Biochemist: The target is a bacterial DUF3168 domain-containing protein.

Target sequence: MIDILNVIYTTLSKNDIIHTTCEERIKYYDFPGTGDSTKTFLLIIPLDVPIPTNFSSNESRMEDFLVQIDVQSNDRLIVKKIQDEVRKEMKQIGFGQLAGGLDEYFPETGRFVDARKYNGLPYKLYQ

Starting minibinder: GLQEFLRKLKEMADLLNPPSYLYSLLAHFTNDSPGNPLTPEERKEAIEAVREVLKRRIERQKARQ

This is the structural model for those sequences.
Amino acid sequence: MIDILNVIYTTLSKNDIIHTTCEERIKYYDFPGTGDSTKTFLLIIPLDVPIPTNFSSNESRMEDFLVQIDVQSNDRLIVKKIQDEVRKEMKQIGFGQLAGGLDEYFPETGRFVDARKYNGLPYKLYQ
Amino acid sequence: GLQEFLRKLKEMADLLNPPSYLYSLLAHFTNDSPGNPLTPEERKEAIEAVREVLKRRIERQKARQ
């Protein structure tokens, strides 16, 4: 059984730039209220339950995995730098960036938010 | 679409979830649906709706101090 969220977490955590910038602030789903949300953090958010692609003729063998990666910071350039590294790491584990997402500044909280979506089939890494 | 986003946002406006959850919800709806993406104008309205929730939360925090 492959824990896709942990694969993504581990891959992103090993990147020097992501690790140095986000440190332990790489979380699933949401950033905890007990954490320091004034610093740069990254969220890994699964969007859908995987759907079998060929279940009618064979047992399911391939599943799309849809994930959103949110990066938030008070510094615009850091957000862009982190997301560029994320895109490179995600590509290496078989995830391609999808269109859409969010790239906005919220003056009410002073936060730059860059959220991107990725789609992948985890078994592509073994092809 | 926009109306579903606004409904979900209204449901969460009174909850004690972190602001990051609002941003993730917004990002999900911007160009997100295979069948029903937001238009540029709807996107602006969705962003402004999140800003209004944030303003109200900040005012609530000030009132507690």
């Amino acid at each position: 059984m492959i824990d896709i969220l942990n694969v993504i977490y581990t891959t992103l955590s090993k990147n020097d730039i992501i690790h140095t910038t986000c440190e332990e602030r790489i979380k699933y789903y949401d950033f905890p209220g007990t954490g320091d949300s004034t610093k740069t953090f990254l969220l890994i958010i699964p969007l859908d339950v995987p759907i079998p692609t060929n279940f009618s003729s064979n047992e399911s063998r391939m599943e799309d995995f849809l994930v959103q990666i949110d990066v938030q910071s008070n510094d615009r350039l850091i957000v862009k730098k982190i997301q560029d590294e994320v895109r490179k790491e995600m590509k290496q584990i078989g995830f391609g960036q999808l269109a859409g997402g969010l790239d906005e500044y919220f003056p009410e909280t002073g936060r730059f938010v860059d959220a991107r979506k990725y789609n992948g089939l985890p078994y592509k890494l073994y092809q | 679409g926009l109306q579903e986003f606004l409904r979900k946002l209204k449901e969460m406006a009174d909850l004690l979830n972190p602001p990051s959850y609002l941003y993730s919800l917004l990002a999900h709806f911007t160009n997100d649906s295979p069948g029903n993406p937001l238009t540029p104008e709807e996107r602006k309205e969705a962003i402004e709706a999140v800003r209004e929730v944030l303003k109200r939360r900040i005012e609530r925090q000030k009132a507690r101090q």

Structural biologist: Every structure and change in binding we discuss is a computational prediction, not an experimental observation.

Biochemist: The first step makes Ser20→Glu and Lys55→Arg in the binder. What happens?

Structural biologist: Ser20 hydrogen-bonds to target Asp30 and rests against Phe41, while Lys55 touches target Glu108. Predicted binding is weaker with the pair, so the starting design stays as the baseline. The variant has no reliable pose. Glutamate near the acidic Asp30 may be repelled, but the two mutations aren't separated here.

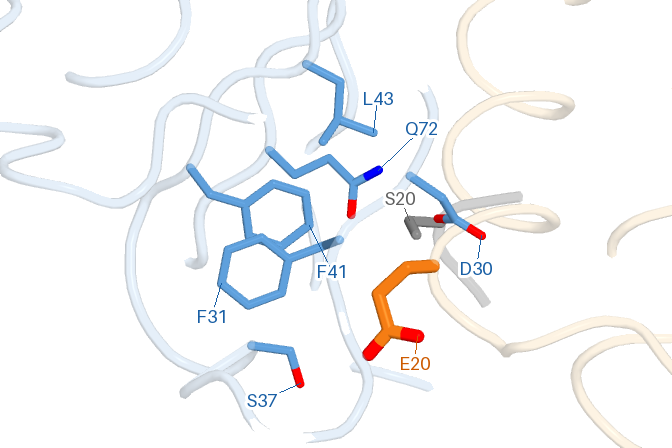
Ser20→Glu, overlaid on the earlier pose near target Asp30 and Phe41, with the old side chain gray, the new one orange and target residues blue. Dashes in these pictures mark polar contacts in a single prediction; a bond that most other predictions lack is treated as absent in the text.

Biochemist: What about Arg43→Asp, in the binder's third helix?

Structural biologist: Arg43 hydrogen-bonds to the backbone of target Gly101. Predicted binding is about the same, and the baseline keeps arginine. Aspartate makes no lasting contact, while binder Arg51 gains a salt bridge to target Glu104. The lost bond may be minor, or offset by that gain.

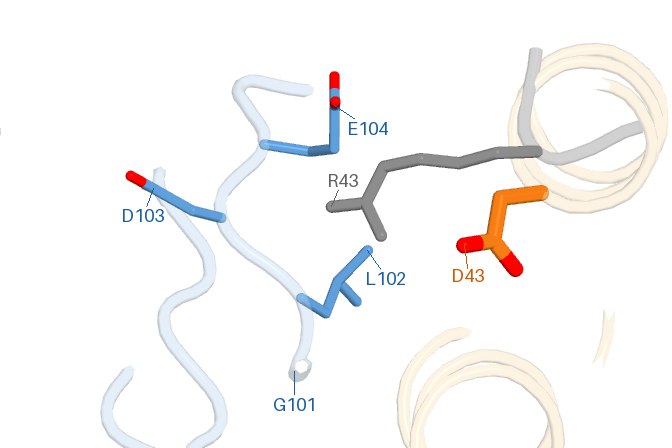
Arg43→Asp beside target Gly101 and Glu104.

Biochemist: And Ser20→His, in the second helix?

Structural biologist: This again replaces the serine touching target Asp30 and Phe41. Predicted binding is stronger, and His20 enters the baseline. It hydrogen-bonds to the backbone of target Phe31 and lies against both Phe31 and Phe41. A polar ring probably suits this aromatic patch because it can pack and bond at once. Elsewhere, binder Asn31 gains a bond to the backbone of target Gly101, and binder Arg51 pairs with Glu104.

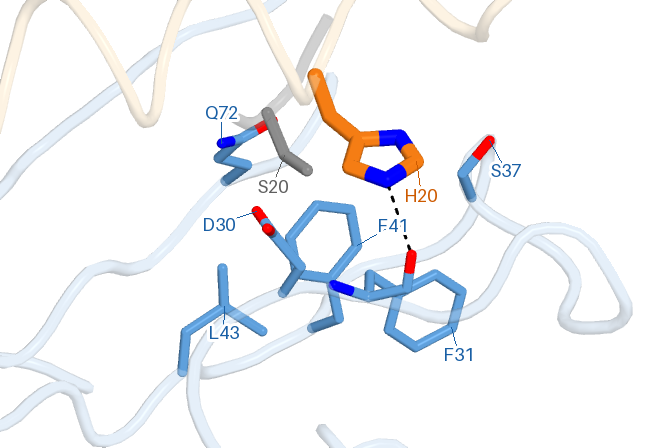
Ser20→His among target Asp30, Phe31 and Phe41.

Biochemist: Next come His28→Arg and Arg51→His together.

Structural biologist: His28 only grazes target Leu47 and Gln68. Arg51 has its salt bridge to target Glu104, bonds to the Tyr105 backbone, and touches Phe106 and Glu108. The variant is superior by the score, so both mutations carry forward. Arg28 forms a salt bridge with target Asp30 and bonds to the Tyr29 backbone. His51 still touches Phe106 and Glu108, and hydrogen-bonds to the latter. Binder Tyr21 also trades target Asp30 for a bond to the Gly33 backbone, and binder Asp32 meets target Leu47. Either mutation could account for the gain.

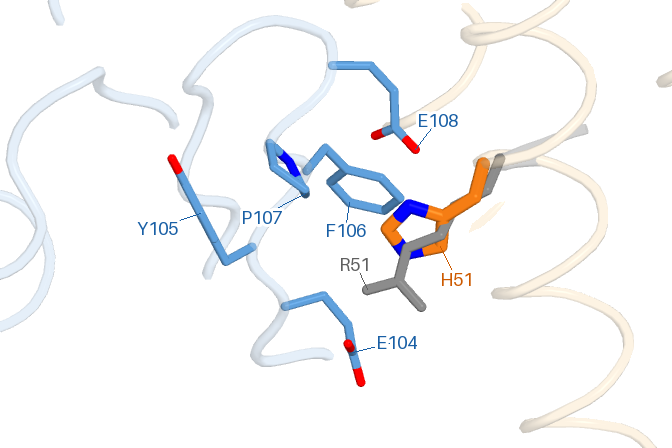
Arg51→His beside target Glu104, Phe106 and Glu108.

Biochemist: How do Leu26→Gln and Ile58→Glu fare?

Structural biologist: Leu26 sits against target Leu102 and Phe106, and Ile58 against Glu108. Predicted binding is far weaker, and no dependable pose emerges. Both mutations are plausible causes, since one puts a polar amide on a hydrophobic patch and the other brings two acids together.

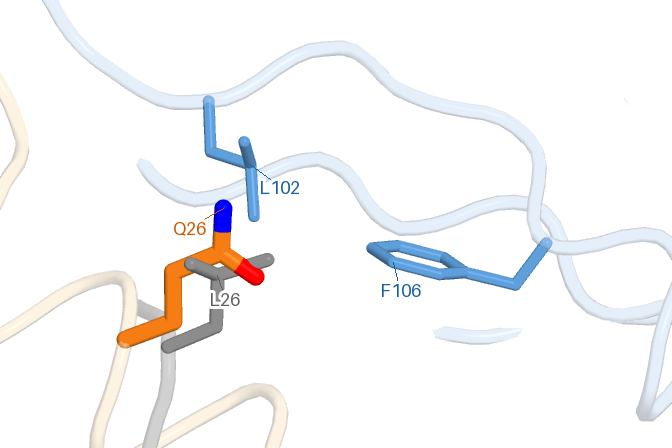
Leu26→Gln next to target Leu102 and Phe106.

Biochemist: What comes of His51→Tyr with Lys55→His?

Structural biologist: Both old residues touch target Glu108, with His51 also bonding to it and contacting Phe106. By the score, this pair is far inferior to the baseline. The binder's placement is uncertain, so I can only suggest that two new rings fit poorly around the Glu108 loop.

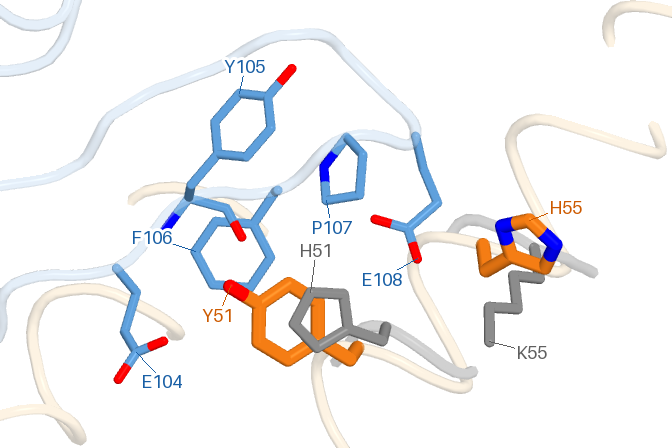
His51→Tyr and Lys55→His, overlaid on the earlier pose near target Phe106 and Glu108.

Biochemist: And Tyr23→Glu with His51→Arg?

Structural biologist: Tyr23 lies against target Gln72, Phe106, Arg111 and Val113 and hydrogen-bonds to Thr109, while His51 contacts Phe106 and Glu108. Predicted binding comes out much weaker. Glu23 keeps the Thr109 bond and forms a salt bridge with Arg111, and Arg51 regains its bridge to Glu104. However, the Gln72 contact goes, as do bonds from binder Tyr21 and Asn31 to the target backbone. The new charge pairs apparently don't repay those losses.

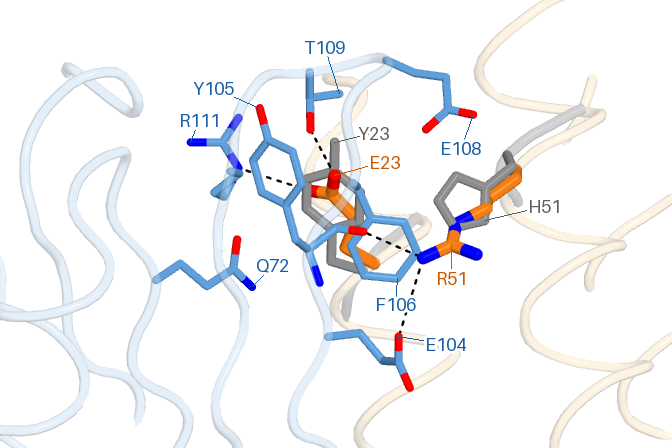
Tyr23→Glu and His51→Arg with target Glu104, Phe106 and Arg111.

Biochemist: The next step pairs Arg28→His with Val50→Leu.

Structural biologist: Arg28 engages target Asp30 and the Tyr29 backbone, and Val50 touches Phe106. The result is far inferior by the score. His28 barely reaches the target, Leu50 still meets Phe106, and binder Asn31, Asp32 and Leu54 each give up a contact. Losing arginine's reach may matter, or the larger leucine may nudge the helices out of place.

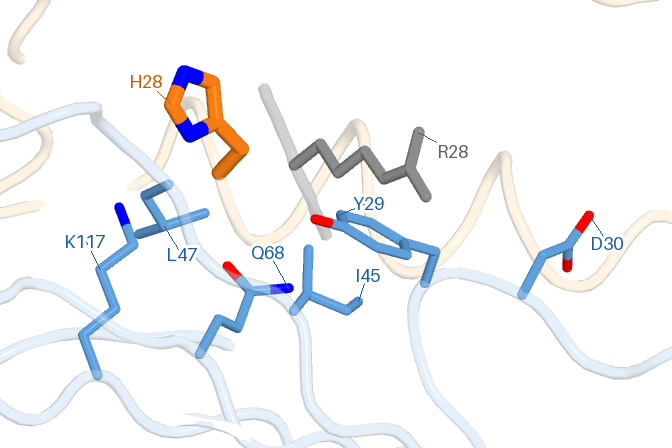
Arg28→His near target Tyr29, Asp30 and Leu47.

Biochemist: What does Arg28→Tyr do alone?

Structural biologist: It removes the same links to target Tyr29 and Asp30. Predicted binding is far weaker, with no trustworthy pose. This time position 28 alone is responsible, and I suspect a slender, flexible side chain fits there more easily than a rigid ring.

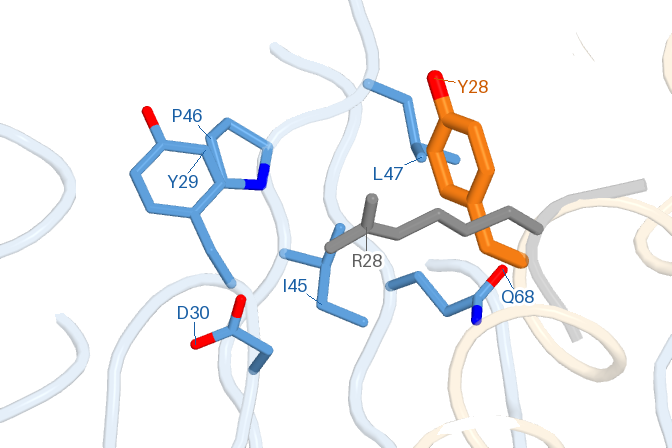
Arg28→Tyr near target Tyr29, Asp30 and Ile45.

Biochemist: And Tyr23→Gln?

Structural biologist: The tyrosine spans target Gln72, Phe106, Arg111 and Val113 while bonding to Thr109. Glutamine gives weaker predicted binding. It preserves the Thr109 bond and touches Phe106 and Val113, but loses Gln72 and Arg111, and binder Tyr21 and Asp32 lose contacts too. That suggests the ring's broad surface matters beyond its hydrogen bond.

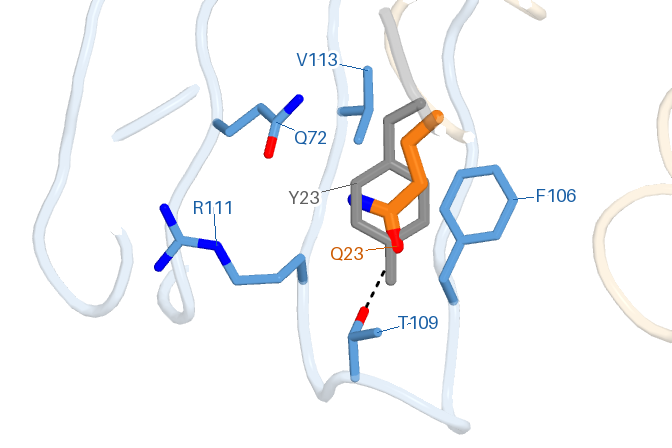
Tyr23→Gln among target Gln72, Phe106, Thr109 and Arg111.

Biochemist: What about Leu26→Ile with Asn31→Phe?

Structural biologist: Leu26 touches target Leu102 and Phe106. Binder Asn31 hydrogen-bonds to target Gln68 and the backbones of Gly101 and Ala115, and its own backbone bonds to Lys117. This variant is far inferior by the score and can't be placed with confidence. A phenyl ring cannot make asparagine's side-chain bonds, which is a likely cost, though isoleucine's different branching may contribute.

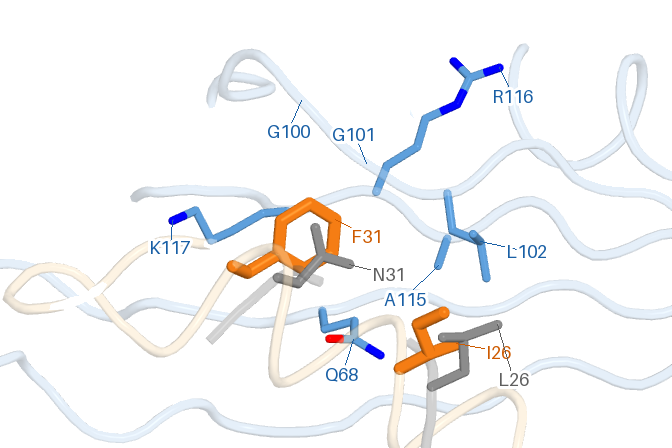
Asn31→Phe and Leu26→Ile with target Gln68, Gly101, Leu102 and Ala115.

Biochemist: Then we have Ala27→Gln and Leu54→Phe.

Structural biologist: Ala27 lightly brushes target Gln68, Asp70, Leu102 and Ala115, while Leu54 rests on Phe106, Glu108 and Thr109. Predicted binding is much weaker, again without a settled pose. Both replacements are larger, so crowding at either site is a reasonable guess.

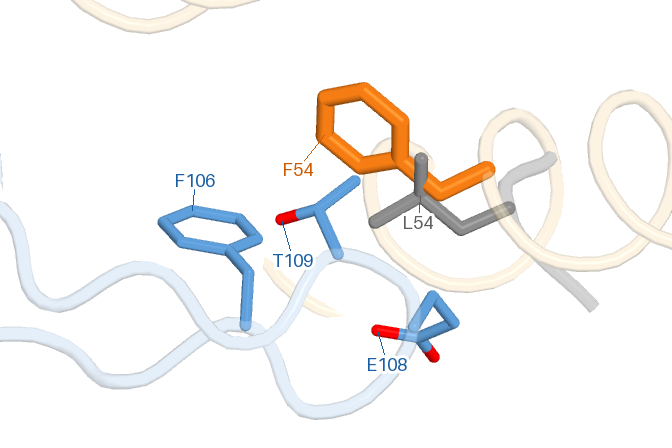
Leu54→Phe beside target Phe106, Glu108 and Thr109.

Biochemist: How does His51→Tyr do by itself?

Structural biologist: His51 leans on target Phe106 and hydrogen-bonds to Glu108. Tyrosine is far inferior by the score and leaves the pose unresolved, so it could explain the earlier result with Lys55→His. Both histidine and flexible arginine can be seated here, which hints that the longer rigid ring is the trouble.

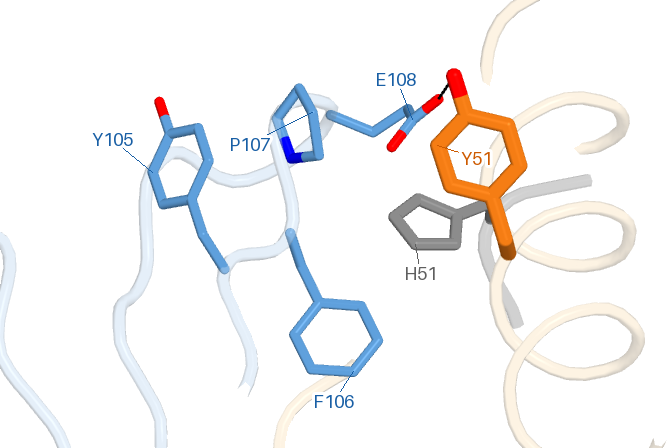
His51→Tyr beside target Phe106 and Glu108.

Biochemist: What happens with Thr30→Ile and Lys55→Arg?

Structural biologist: Binder Thr30 makes only glancing contact with target Gly101 and Leu102, and Lys55 lies against Glu108. Predicted binding is far stronger, and both mutations join the baseline. Ile30 settles onto Gly101, Arg55 adds a salt bridge to Glu108, and binder His51 gains a hydrogen bond to target Glu104. Isoleucine may cover the exposed glycine better, while arginine's broad charged end suits a carboxylate. Neither is tested alone, so I can't divide the credit.

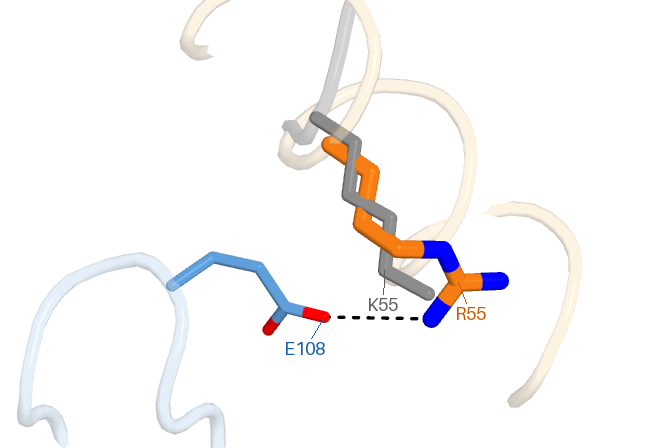
Lys55→Arg next to target Glu108.

Biochemist: From there, what do Ser24→Tyr and Ile30→Val do?

Structural biologist: Ser24 skims target Asp30, Leu43, Asp70 and Gln72, and Ile30 covers Gly101. The pair makes predicted binding far weaker. Tyr24 reaches target Tyr29, Asp30 and Ile45, but Val30 scarcely meets Gly101, and binder Tyr21 loses its bond to Gly33. The bulky ring may shift the helix, or valine may be too short.

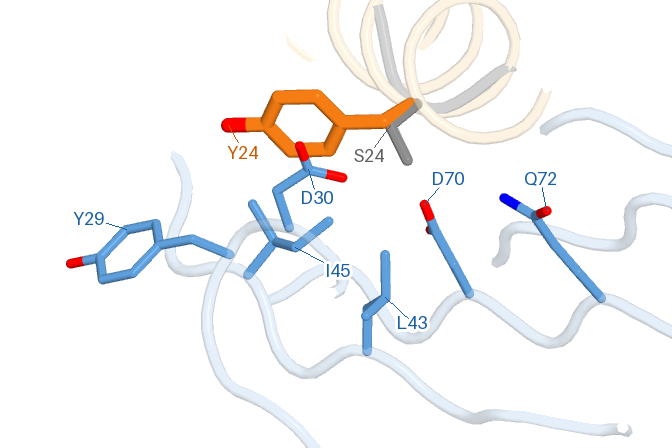
Ser24→Tyr among target Tyr29, Asp30, Ile45 and Asp70.

Biochemist: And Tyr23→Arg?

Structural biologist: Tyr23 still bonds to target Thr109 and contacts Gln72, Phe106, Arg111 and Val113. Arginine is inferior by the score. It hydrogen-bonds to Gln72 and Thr109 and keeps much of the packing, but places a positive charge close to target Arg111. Repulsion and loss of the ring probably outweigh the added bonding.

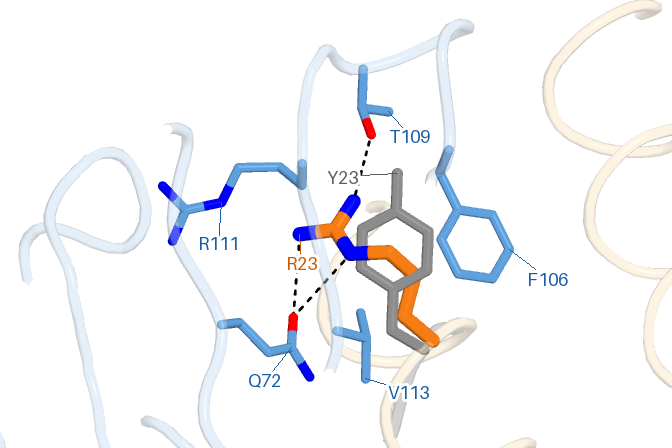
Tyr23→Arg with target Gln72, Thr109 and Arg111.

Biochemist: What about Arg28→Gln with His51→Arg?

Structural biologist: In this baseline, Arg28 is modelled against target Ile45, without its earlier salt bridge. His51 bonds to Glu104 and Glu108 and touches Phe106. Predicted binding is weaker with these mutations. Gln28 keeps the Ile45 contact, while Arg51 bridges to Glu104 and bonds to the Tyr105 backbone but lacks the Glu108 hydrogen bond. Histidine may serve the two acids better, though the change at position 28 could also be costly.

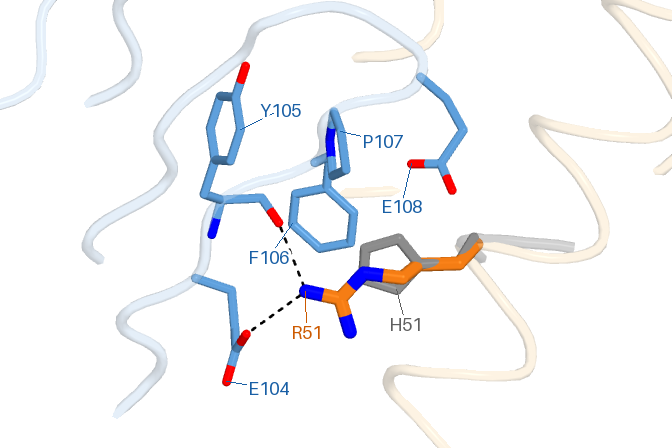
His51→Arg beside target Glu104, Tyr105 and Glu108.

Biochemist: Now Tyr23→Arg comes with Lys44→Arg.

Structural biologist: Tyr23 occupies its site by target Phe106 and Arg111, whereas Lys44 has no consistent contact with the target. The combination is far inferior by the score, a larger drop than with Tyr23→Arg alone. Arg23 again sits near Arg111, and Arg44 finds no steady partner, so the contacts don't explain the extra loss.

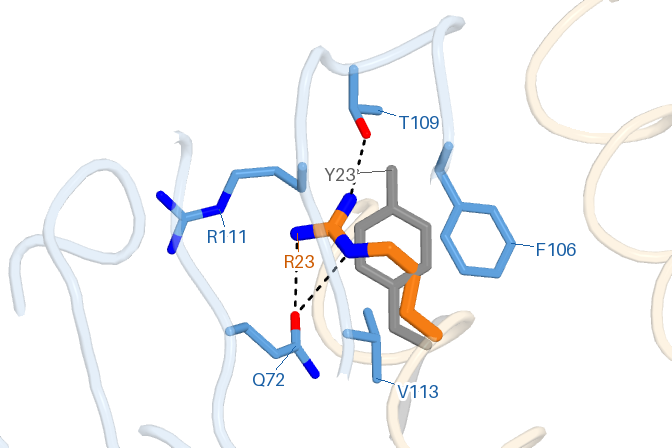
Tyr23→Arg among target Phe106, Arg111 and Val113.

Biochemist: And Tyr21→Ser?

Structural biologist: Tyr21 hydrogen-bonds to the backbone of target Gly33. Predicted binding is essentially unchanged, and the baseline keeps tyrosine. Serine makes no persistent contact, so that bond seems dispensable, and its loss probably wasn't the main problem in earlier steps.

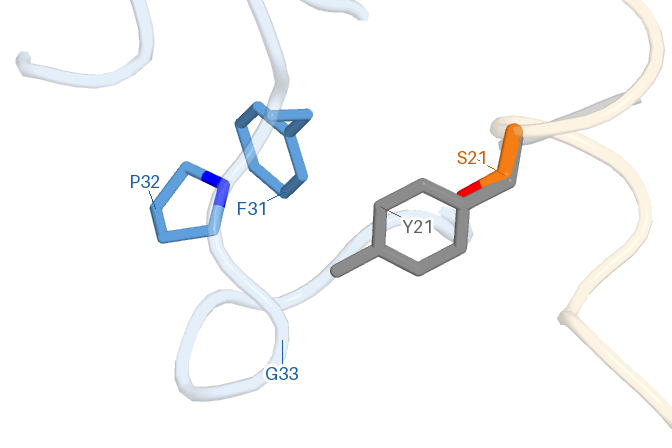
Tyr21→Ser near target Phe31, Pro32 and Gly33.

Biochemist: Which design comes out best overall?

Structural biologist: The one carrying Ser20→His, His28→Arg, Thr30→Ile, Arg51→His and Lys55→Arg. Its predicted binding is far stronger than the starting design's, and its interface is modelled with confidence.

Final sequence: GLQEFLRKLKEMADLLNPPHYLYSLLARFINDSPGNPLTPEERKEAIEAVHEVLRRRIERQKARQ

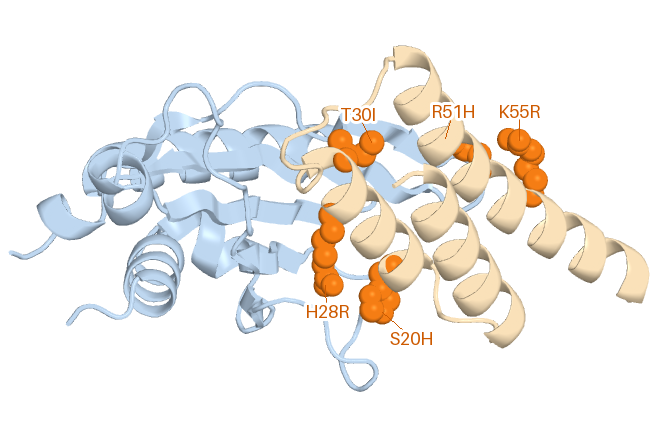
The whole final complex, with the target pale blue, the binder pale orange and side chains that differ from the start as orange spheres.

Biochemist: So what does this target want from a binder?

Structural biologist: The predictions favor two helices that cover the hydrophobic patch around target Leu102 and Phe106, using binder Tyr23, Leu26, Ile47, Val50 and Leu54. The evidence is clearest for the aromatic Tyr23, which outperforms both glutamine and arginine.

Around that patch, they favor a polar ring at binder position 20 against target Phe31 and Phe41, and a small amide at position 31 for target Gln68 and the nearby backbone. They also favor flexible arginine at 28, hydrophobic isoleucine at 30, and histidine at 51 with arginine at 55 facing the acidic stretch from target Glu104 to Glu108. Several of these preferences rest on paired mutations. Binder positions 21 and 43 appear more forgiving.

The predictions argue against tyrosine at 28 or 51 and, less certainly, against added bulk at 24, 27, 31 or 54, a polar residue at 26, and acids beside target Asp30 or Glu108. An extra salt bridge or hydrogen bond seems to help only when the surrounding fit is preserved.